# Fitting a minibinder to the strands of a DUF4402 protein

The surface this binder covers is a patch of beta strands and loops, where nonpolar side chains mingle with polar and charged ones. It belongs to a DUF4402 domain-containing protein from Sphingorhabdus lutea.

Target sequence: MKIIKSAIMITGLCMAATPAFAAQESGNAGAEVINPISVTAANDISFGTFVANTASVGYVTIEPENIRSQCSVASCTGLFSPSTFNVTGEPGQAVNVSHIGDSLNPVTFQLTDGTNIITFGLILHTPVLTLDAAGAGSFNIGARLRIPANTPAGNYSGNYWVQVEYQ

Starting minibinder, 68 residues: GEKEYIIIIDDTKLYLYDLDSGELTLLLEYDAIEEVDVAKYKNLFVYAADKDKDPNSSDGFFASFNLN

This is the structural model for those sequences.
């Protein structure tokens, strides 16, 4: 039987040939890498020295412009200051400044002497900063301190957080 | 500046009344609203306190609103 021939080979042909040329096309891709953003505190917020009231709550407010605009406690003395923050990043870029939880949800920061708690909120007047030609900028943070009546004498300290990000 | 507002505290509610538009907006509702102040750049600050309004307590929180 030798007619085996060609017919079989034709059958094998239909699946073995891959005459399809691959279609290829070039694409372009790009990316931009910019300077990382960073923020550092130049100094802490200082509310100064005060005497709590005996029958009422009191407030001490330090404006970002380095003004004590409120002292409704018995006495306010000593040096006070807002905090200054330095930002570095991509020259000419706009940066958003916020404090963590500065949304519609209230966020409160605390000072403590280890036992007692007094509370403060941050004051940020200019939440947008444009970095200069050197990629530098700065902003100030003020604060409002709420002092409960009969707050015991002592040294109170605590932390707060600010956030910066490119627009 | 040109924009004028009235701040209204009705026990547990803090409202902003826009004098130009006549709109009344509820900004905050809580057990008690302590002292309201408008800082420079039209930032409104309040302290939301517990219902007992205990002046010795620190159990409240600050809230702020941008009025611009």

All structures and outcomes here are computed, and none has been confirmed by experiment. Each trial edits the template, meaning the best design so far, and is judged against it. Only favorable variants replace the template. Edited residues always belong to the binder.

## Trial 1: S64D

Q: What does S64D do in strand 6?

A: It is computed to be unfavorable. S64 has no stable target contact, and the aspartate variant cannot be placed reliably, so the contacts offer no explanation.

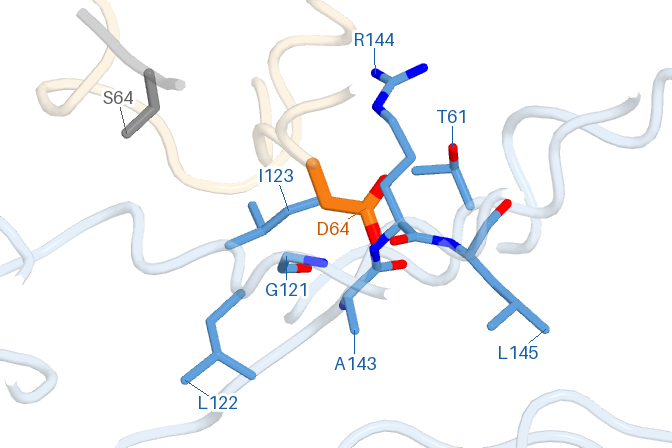
S64D overlaid on the template's pose near target I123 and R144, with the old side chain gray, the new one orange and target residues blue. Each close-up shows one of several predicted models, with close polar atoms joined by dashes; some don't hold up in repeat predictions, and the text doesn't count them.

## Trial 2: E34R

Q: How does E34R, a charge reversal in strand 4, fare?

A: The reversal is computed to be unfavorable. E34 hydrogen-bonds to target Y59 and forms a salt bridge with target R146. Arginine might repel R146, though the variant's placement is uncertain.

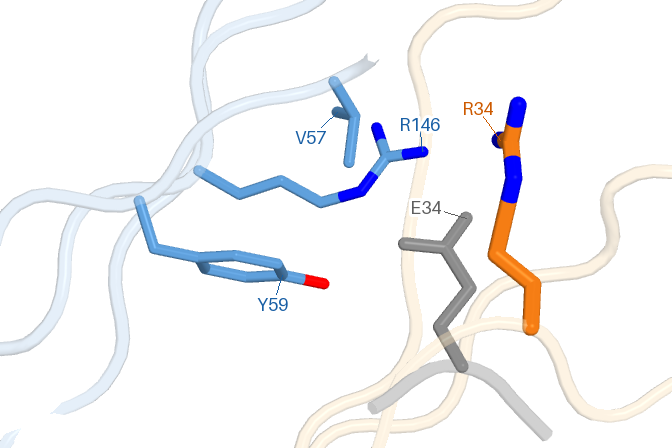
E34R overlaid on the template's pose, with target V57, Y59 and R146.

## Trial 3: E34G

Q: What if E34G removes that side chain?

A: This is computed to be unfavorable, with no dependable pose. Glycine drops the negative charge and may also loosen the strand.

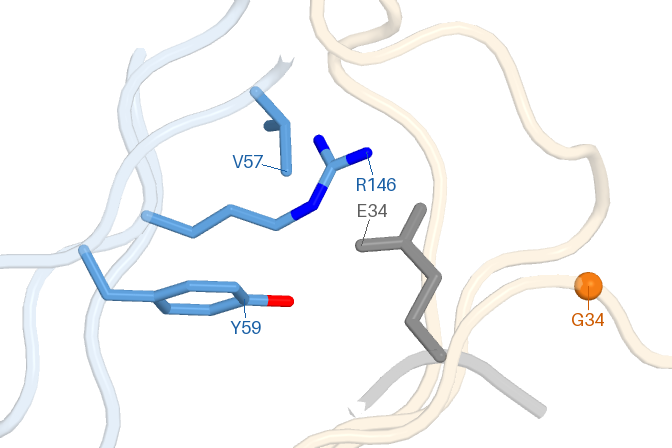
E34G on the template's pose, beside target V57, Y59 and R146.

## Trial 4: E34D/F61K

Q: What happens with E34D/F61K, in strands 4 and 6?

A: The pair is computed to be strongly favorable and becomes the template. The shorter D34 gives up target Y59 and R146, while K61 loses phenylalanine's contact with target P106.

The binder shifts, bringing its L27 against target L104 and its Y41 against target P64 and E65, as its P55 and N56 lose some loop contacts. The new seating may explain the gain, but neither edit can be credited alone.

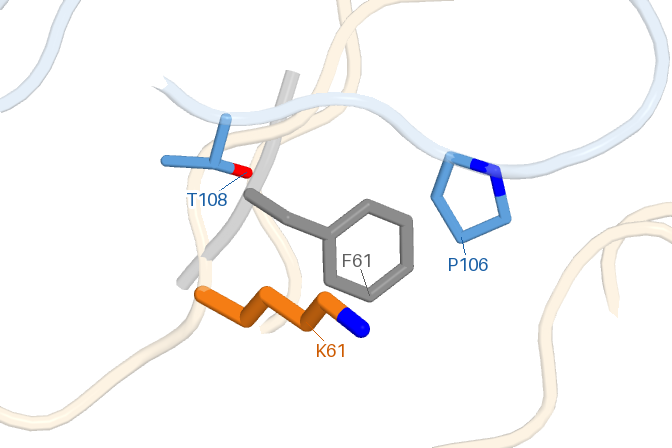
F61K with target P106 and T108.

## Trial 5: Y47S

Q: What comes of Y47S in strand 5?

A: It is computed to be favorable and is carried forward. Y47 has no lasting contact in the shifted template, whereas serine hydrogen-bonds to target Y59. A hydroxyl on a short side chain seems to fit this spot.

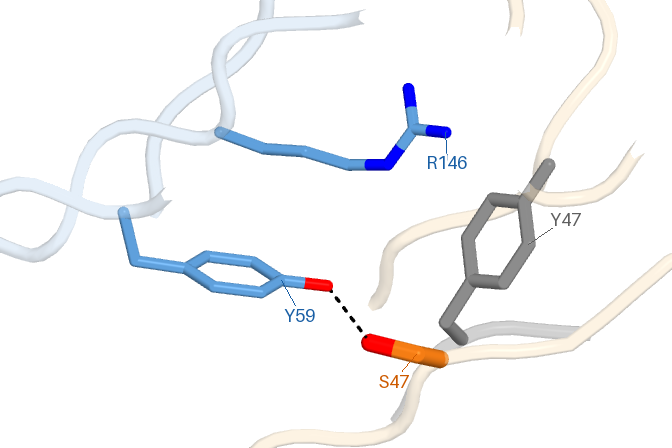
Y47S with target Y59 and R146.

## Trial 6: I9V/K40Q

Q: How does I9V/K40Q, in strands 1 and 4, compare?

A: The result is computed to be favorable, and both edits join the template. K40 only grazes target E63, E65 and I123, while the amide of Q40 hydrogen-bonds to E63 and E65. Binder F62 also regains a backbone hydrogen bond to target T108. Position 9 has no stable target contact either way, though it could contribute through the fold.

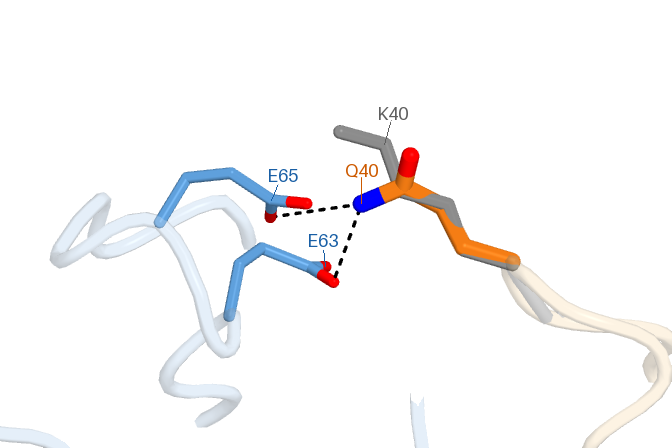
K40Q with target E63 and E65.

## Trial 7: F45Y/F62Q

Q: What does F45Y/F62Q do in strands 5 and 6?

A: It is computed to be strongly unfavorable, leaving no reliable pose. F45 rests on target G121, I123 and R144, and F62 on target Y59, T119, F120, R144 and R146. More polar side chains probably suit this packing poorly, but their shares cannot be separated.

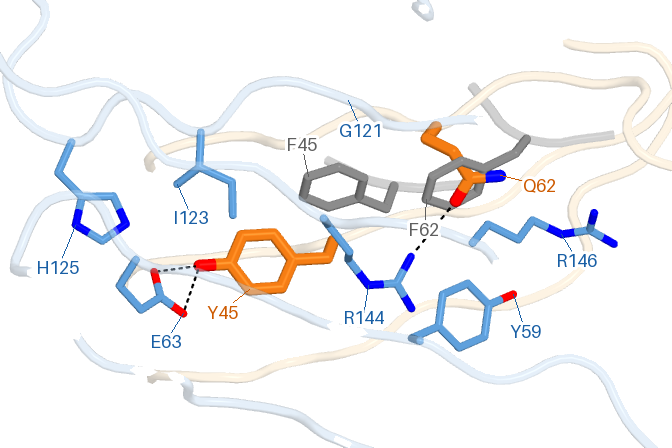
F45Y/F62Q with target Y59, G121, I123, R144 and R146.

## Trial 8: L27F/Y41N

Q: What about L27F/Y41N, in strand 3 and a loop?

A: Together they are computed to be strongly unfavorable. Position 27 moves from target L104 to S103. Y41 lies against target P64, E65, L124 and H125 and hydrogen-bonds to E65. Asparagine bonds to the backbone of L124 and H125 but leaves P64 and E65, perhaps because it lacks the ring's reach.

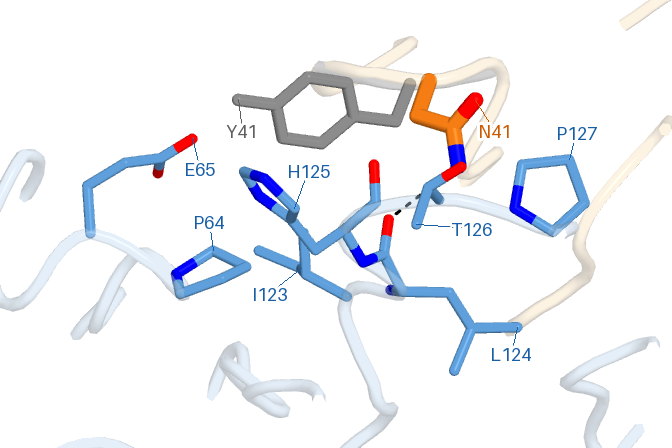
Y41N with target P64, E65, L124 and H125.

## Trial 9: Y41F/N68D

Q: How do the loop edits Y41F/N68D turn out?

A: They are computed to be strongly unfavorable, and the binder's placement becomes uncertain. Phenylalanine lacks the hydroxyl that can bond to target E65, while D68 puts a charge where N68 touches target P127. Either could be responsible.

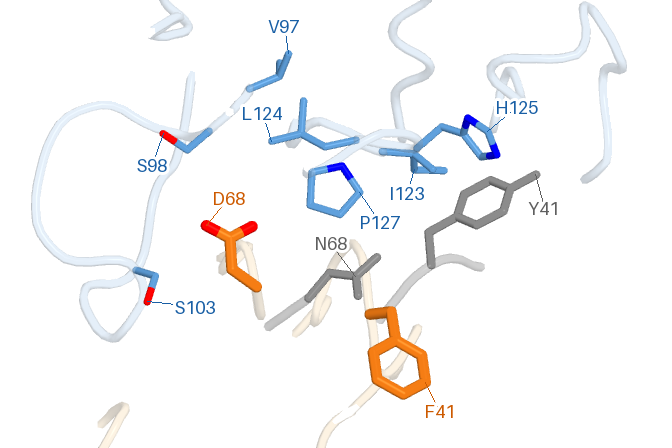
Y41F/N68D overlaid on the template's pose, near target L124, H125 and P127.

## Trial 10: Q40K/S64E

Q: What follows when Q40K/S64E adds charges to strands 4 and 6?

A: The change is computed to be strongly unfavorable. K40 loses the bonds to target E63 and E65. S64, which now hydrogen-bonds to the backbone of target V107, gives way to a glutamate that bonds to target H99 and the L124 backbone. Packing on target L104 and L124 also diminishes, and the new bonds apparently do not compensate.

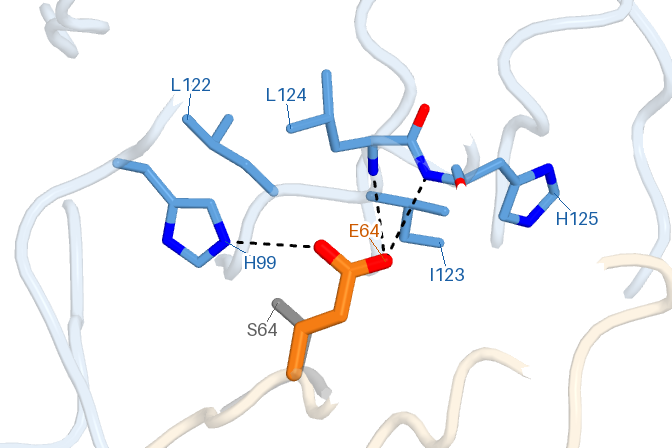
S64E with target H99 and L124, the template overlaid on the new pose.

## Trial 11: A63R

Q: What does A63R do in strand 6?

A: This edit is computed to be strongly unfavorable. Alanine just brushes target P106, V107 and T108. Arginine settles against P106, but binder S47 loses target Y59 and binder N68 loses target P127, suggesting that its bulk or charge disturbs the wider fit.

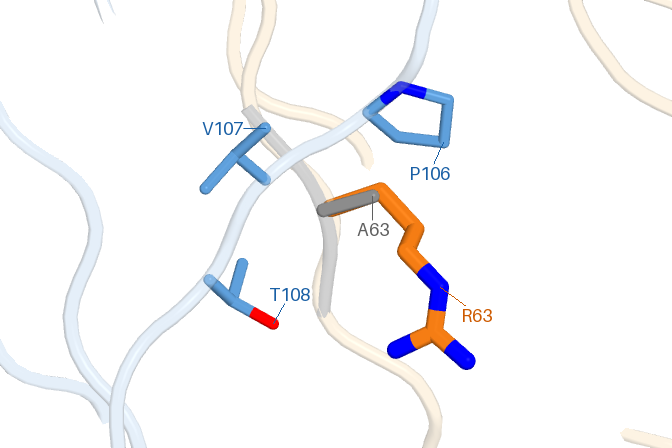
A63R with target P106, V107 and T108.

## Trial 12: F62P

Q: How does F62P fare in the same strand?

A: It is computed to be strongly unfavorable, with no trustworthy pose. Proline removes the aromatic ring and the backbone NH, so it probably disrupts both the packing and the strand's bonding to target T108.

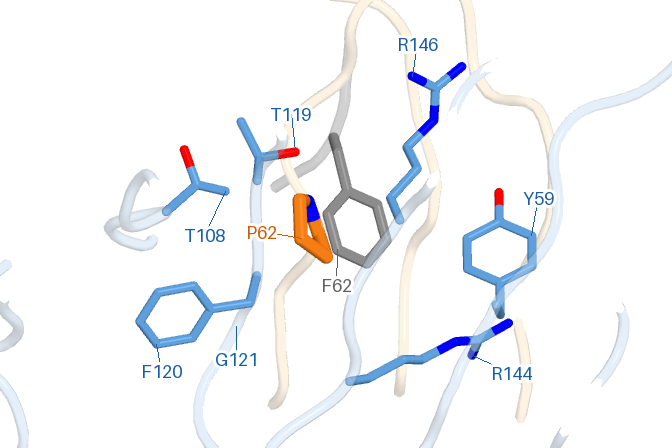
F62P with target Y59, T108, T119, F120, R144 and R146.

## Trial 13: Q40L/S47T

Q: What results from Q40L/S47T, in strands 4 and 5?

A: The pair is computed to be strongly unfavorable. Leucine's side chain cannot hydrogen-bond to target E63 or E65, and T47 loses target Y59, only skimming R144. The binder shifts, placing its D37 near target E63, where like charges may repel.

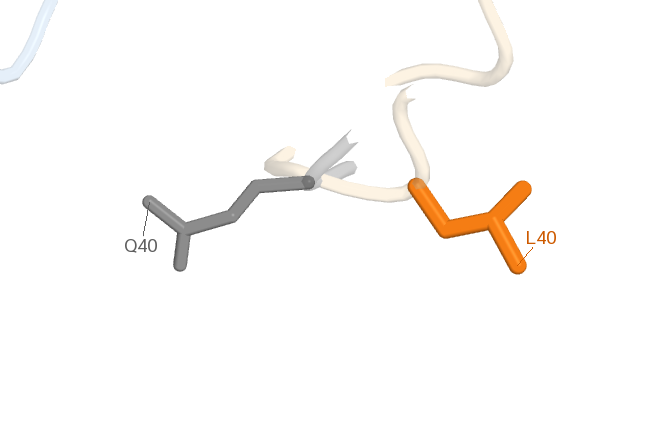
Q40L with the template overlaid on the new pose and no target residue close enough to draw.

## Trial 14: Q40K/F62Y

Q: What is the effect of Q40K/F62Y?

A: It is computed to be strongly unfavorable. Lysine again forfeits the bonds to target E63 and E65, despite its complementary charge. Y62 keeps target Y59, T119 and R146 but loses F120, R144 and T108, and binder S47 parts from Y59. Either edit could drive the decline.

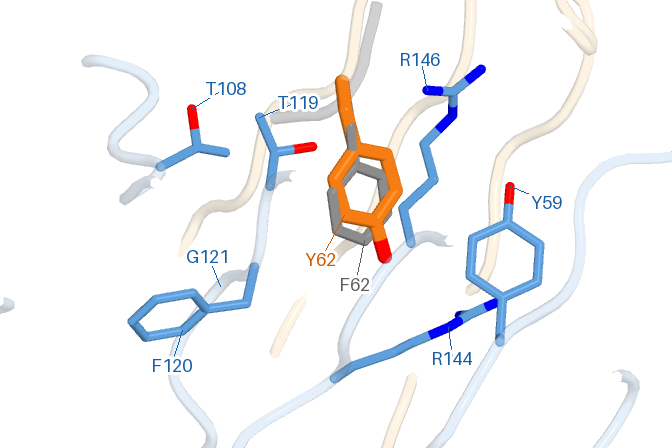
F62Y with target Y59, T119, F120, R144 and R146.

## Trial 15: N68F

Q: What does N68F do at the binder's C-terminus?

A: The swap is computed to be strongly unfavorable. N68 sits against target P127, but phenylalanine finds no steady partner. The binder shifts and loses contacts with target L104, E63 and P64, so the cost may lie in that rearrangement.

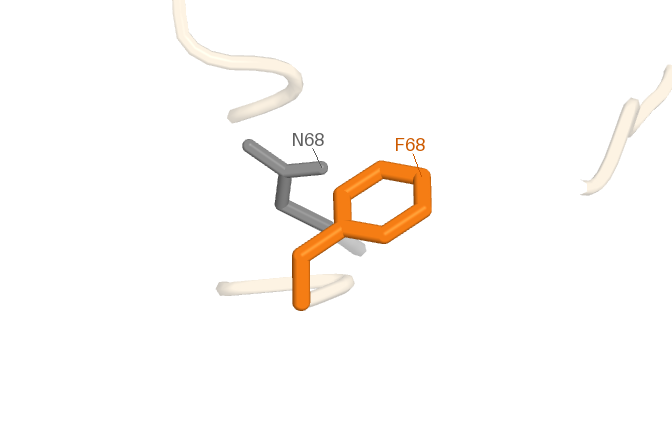
N68F with the template overlaid on the new pose and no target residue within drawing range.

## Trial 16: D37V/S47M

Q: How does D37V/S47M, in strands 4 and 5, compare?

A: It is computed to be strongly unfavorable, and no clear pose emerges. These nonpolar side chains cannot reproduce D37's salt bridge with target R144 or S47's hydrogen bond to target Y59, a plausible cause.

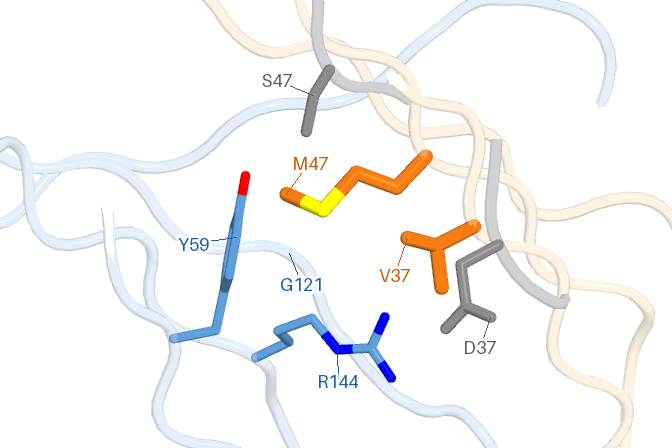
D37V/S47M on the template's pose, with target Y59, G121 and R144.

## Trial 17: S58D/F65Y

Q: What happens with S58D/F65Y, in a loop and strand 6?

A: The combination is computed to be unfavorable. Position 58 trades a faint touch on target P148 for a backbone hydrogen bond to R146. Y65 keeps phenylalanine's packing on target L104, N105 and P106, and binder N68 moves from target P127 to T126. These contacts do not clearly explain the loss.

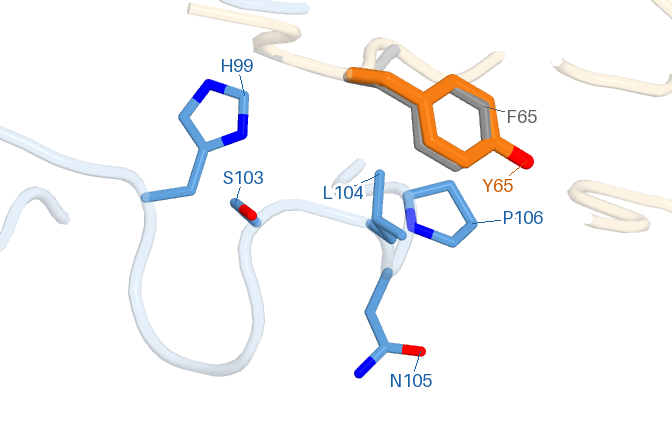
F65Y with target L104, N105 and P106.

## Trial 18: D37E/N66T

Q: What does D37E/N66T do in strands 4 and 6?

A: It is computed to be unfavorable. E37 retains the salt bridge with target R144, and T66 stays against target L124 while adding a hydrogen bond to H99. However, binder F62 and S64 lose hydrogen bonds to target T108 and V107 respectively, which may outweigh that addition.

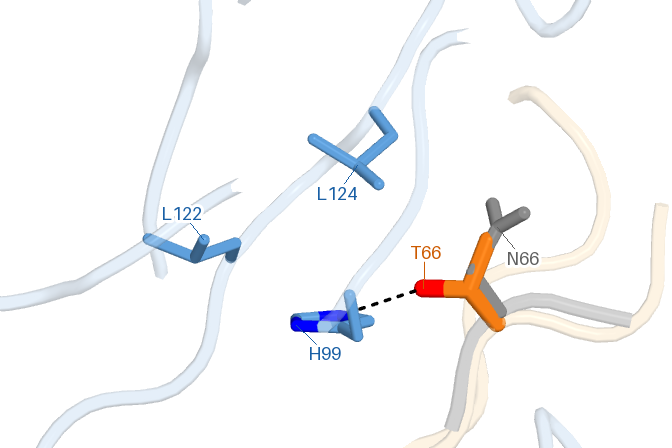
N66T with target H99, L122 and L124.

## What this target wants

The best design is the template from trial 6. It carries I9V/E34D/K40Q/Y47S/F61K and is computed to be strongly favorable relative to the start, with a confidently predicted interface.

Final sequence: GEKEYIIIVDDTKLYLYDLDSGELTLLLEYDAIDEVDVAQYKNLFVSAADKDKDPNSSDGKFASFNLN

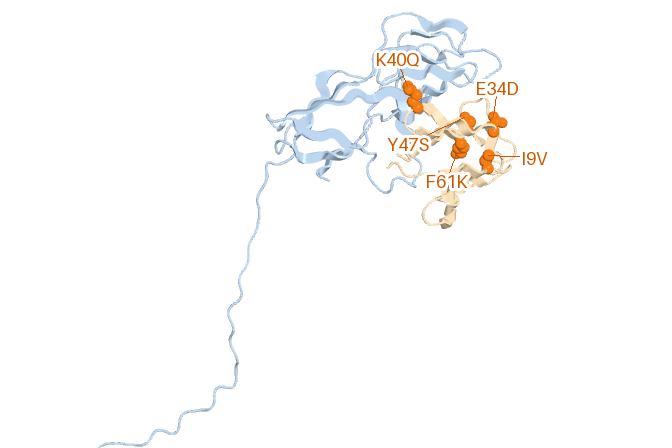
The final complex, with the target pale blue, the binder pale orange and side chains that differ from the start as orange spheres.

The predictions favor phenylalanines at binder positions 45, 62 and 65, covering the target around I123, Y59 and P106 respectively. They also favor a strand that hydrogen-bonds to target T108 and V107 through F62 and S64, with a small alanine between them.

Around that center, the preferred binder offers aspartate at 37 for target R144, glutamine at 40 for E63 and E65, and serine at 47 for Y59. Its tyrosine at 41 spans target P64, E65, L124 and H125, and its leucine at 27 meets target L104. Many of these preferences rest on paired edits, so their individual weights are uncertain.

The predictions argue against proline at binder position 62, arginine at 63 and phenylalanine at 68. More tentatively, they disfavor making the central rings polar or replacing the hydrogen-bonding side chains with nonpolar ones. A new local contact is worth judging alongside whatever the rest of the interface loses.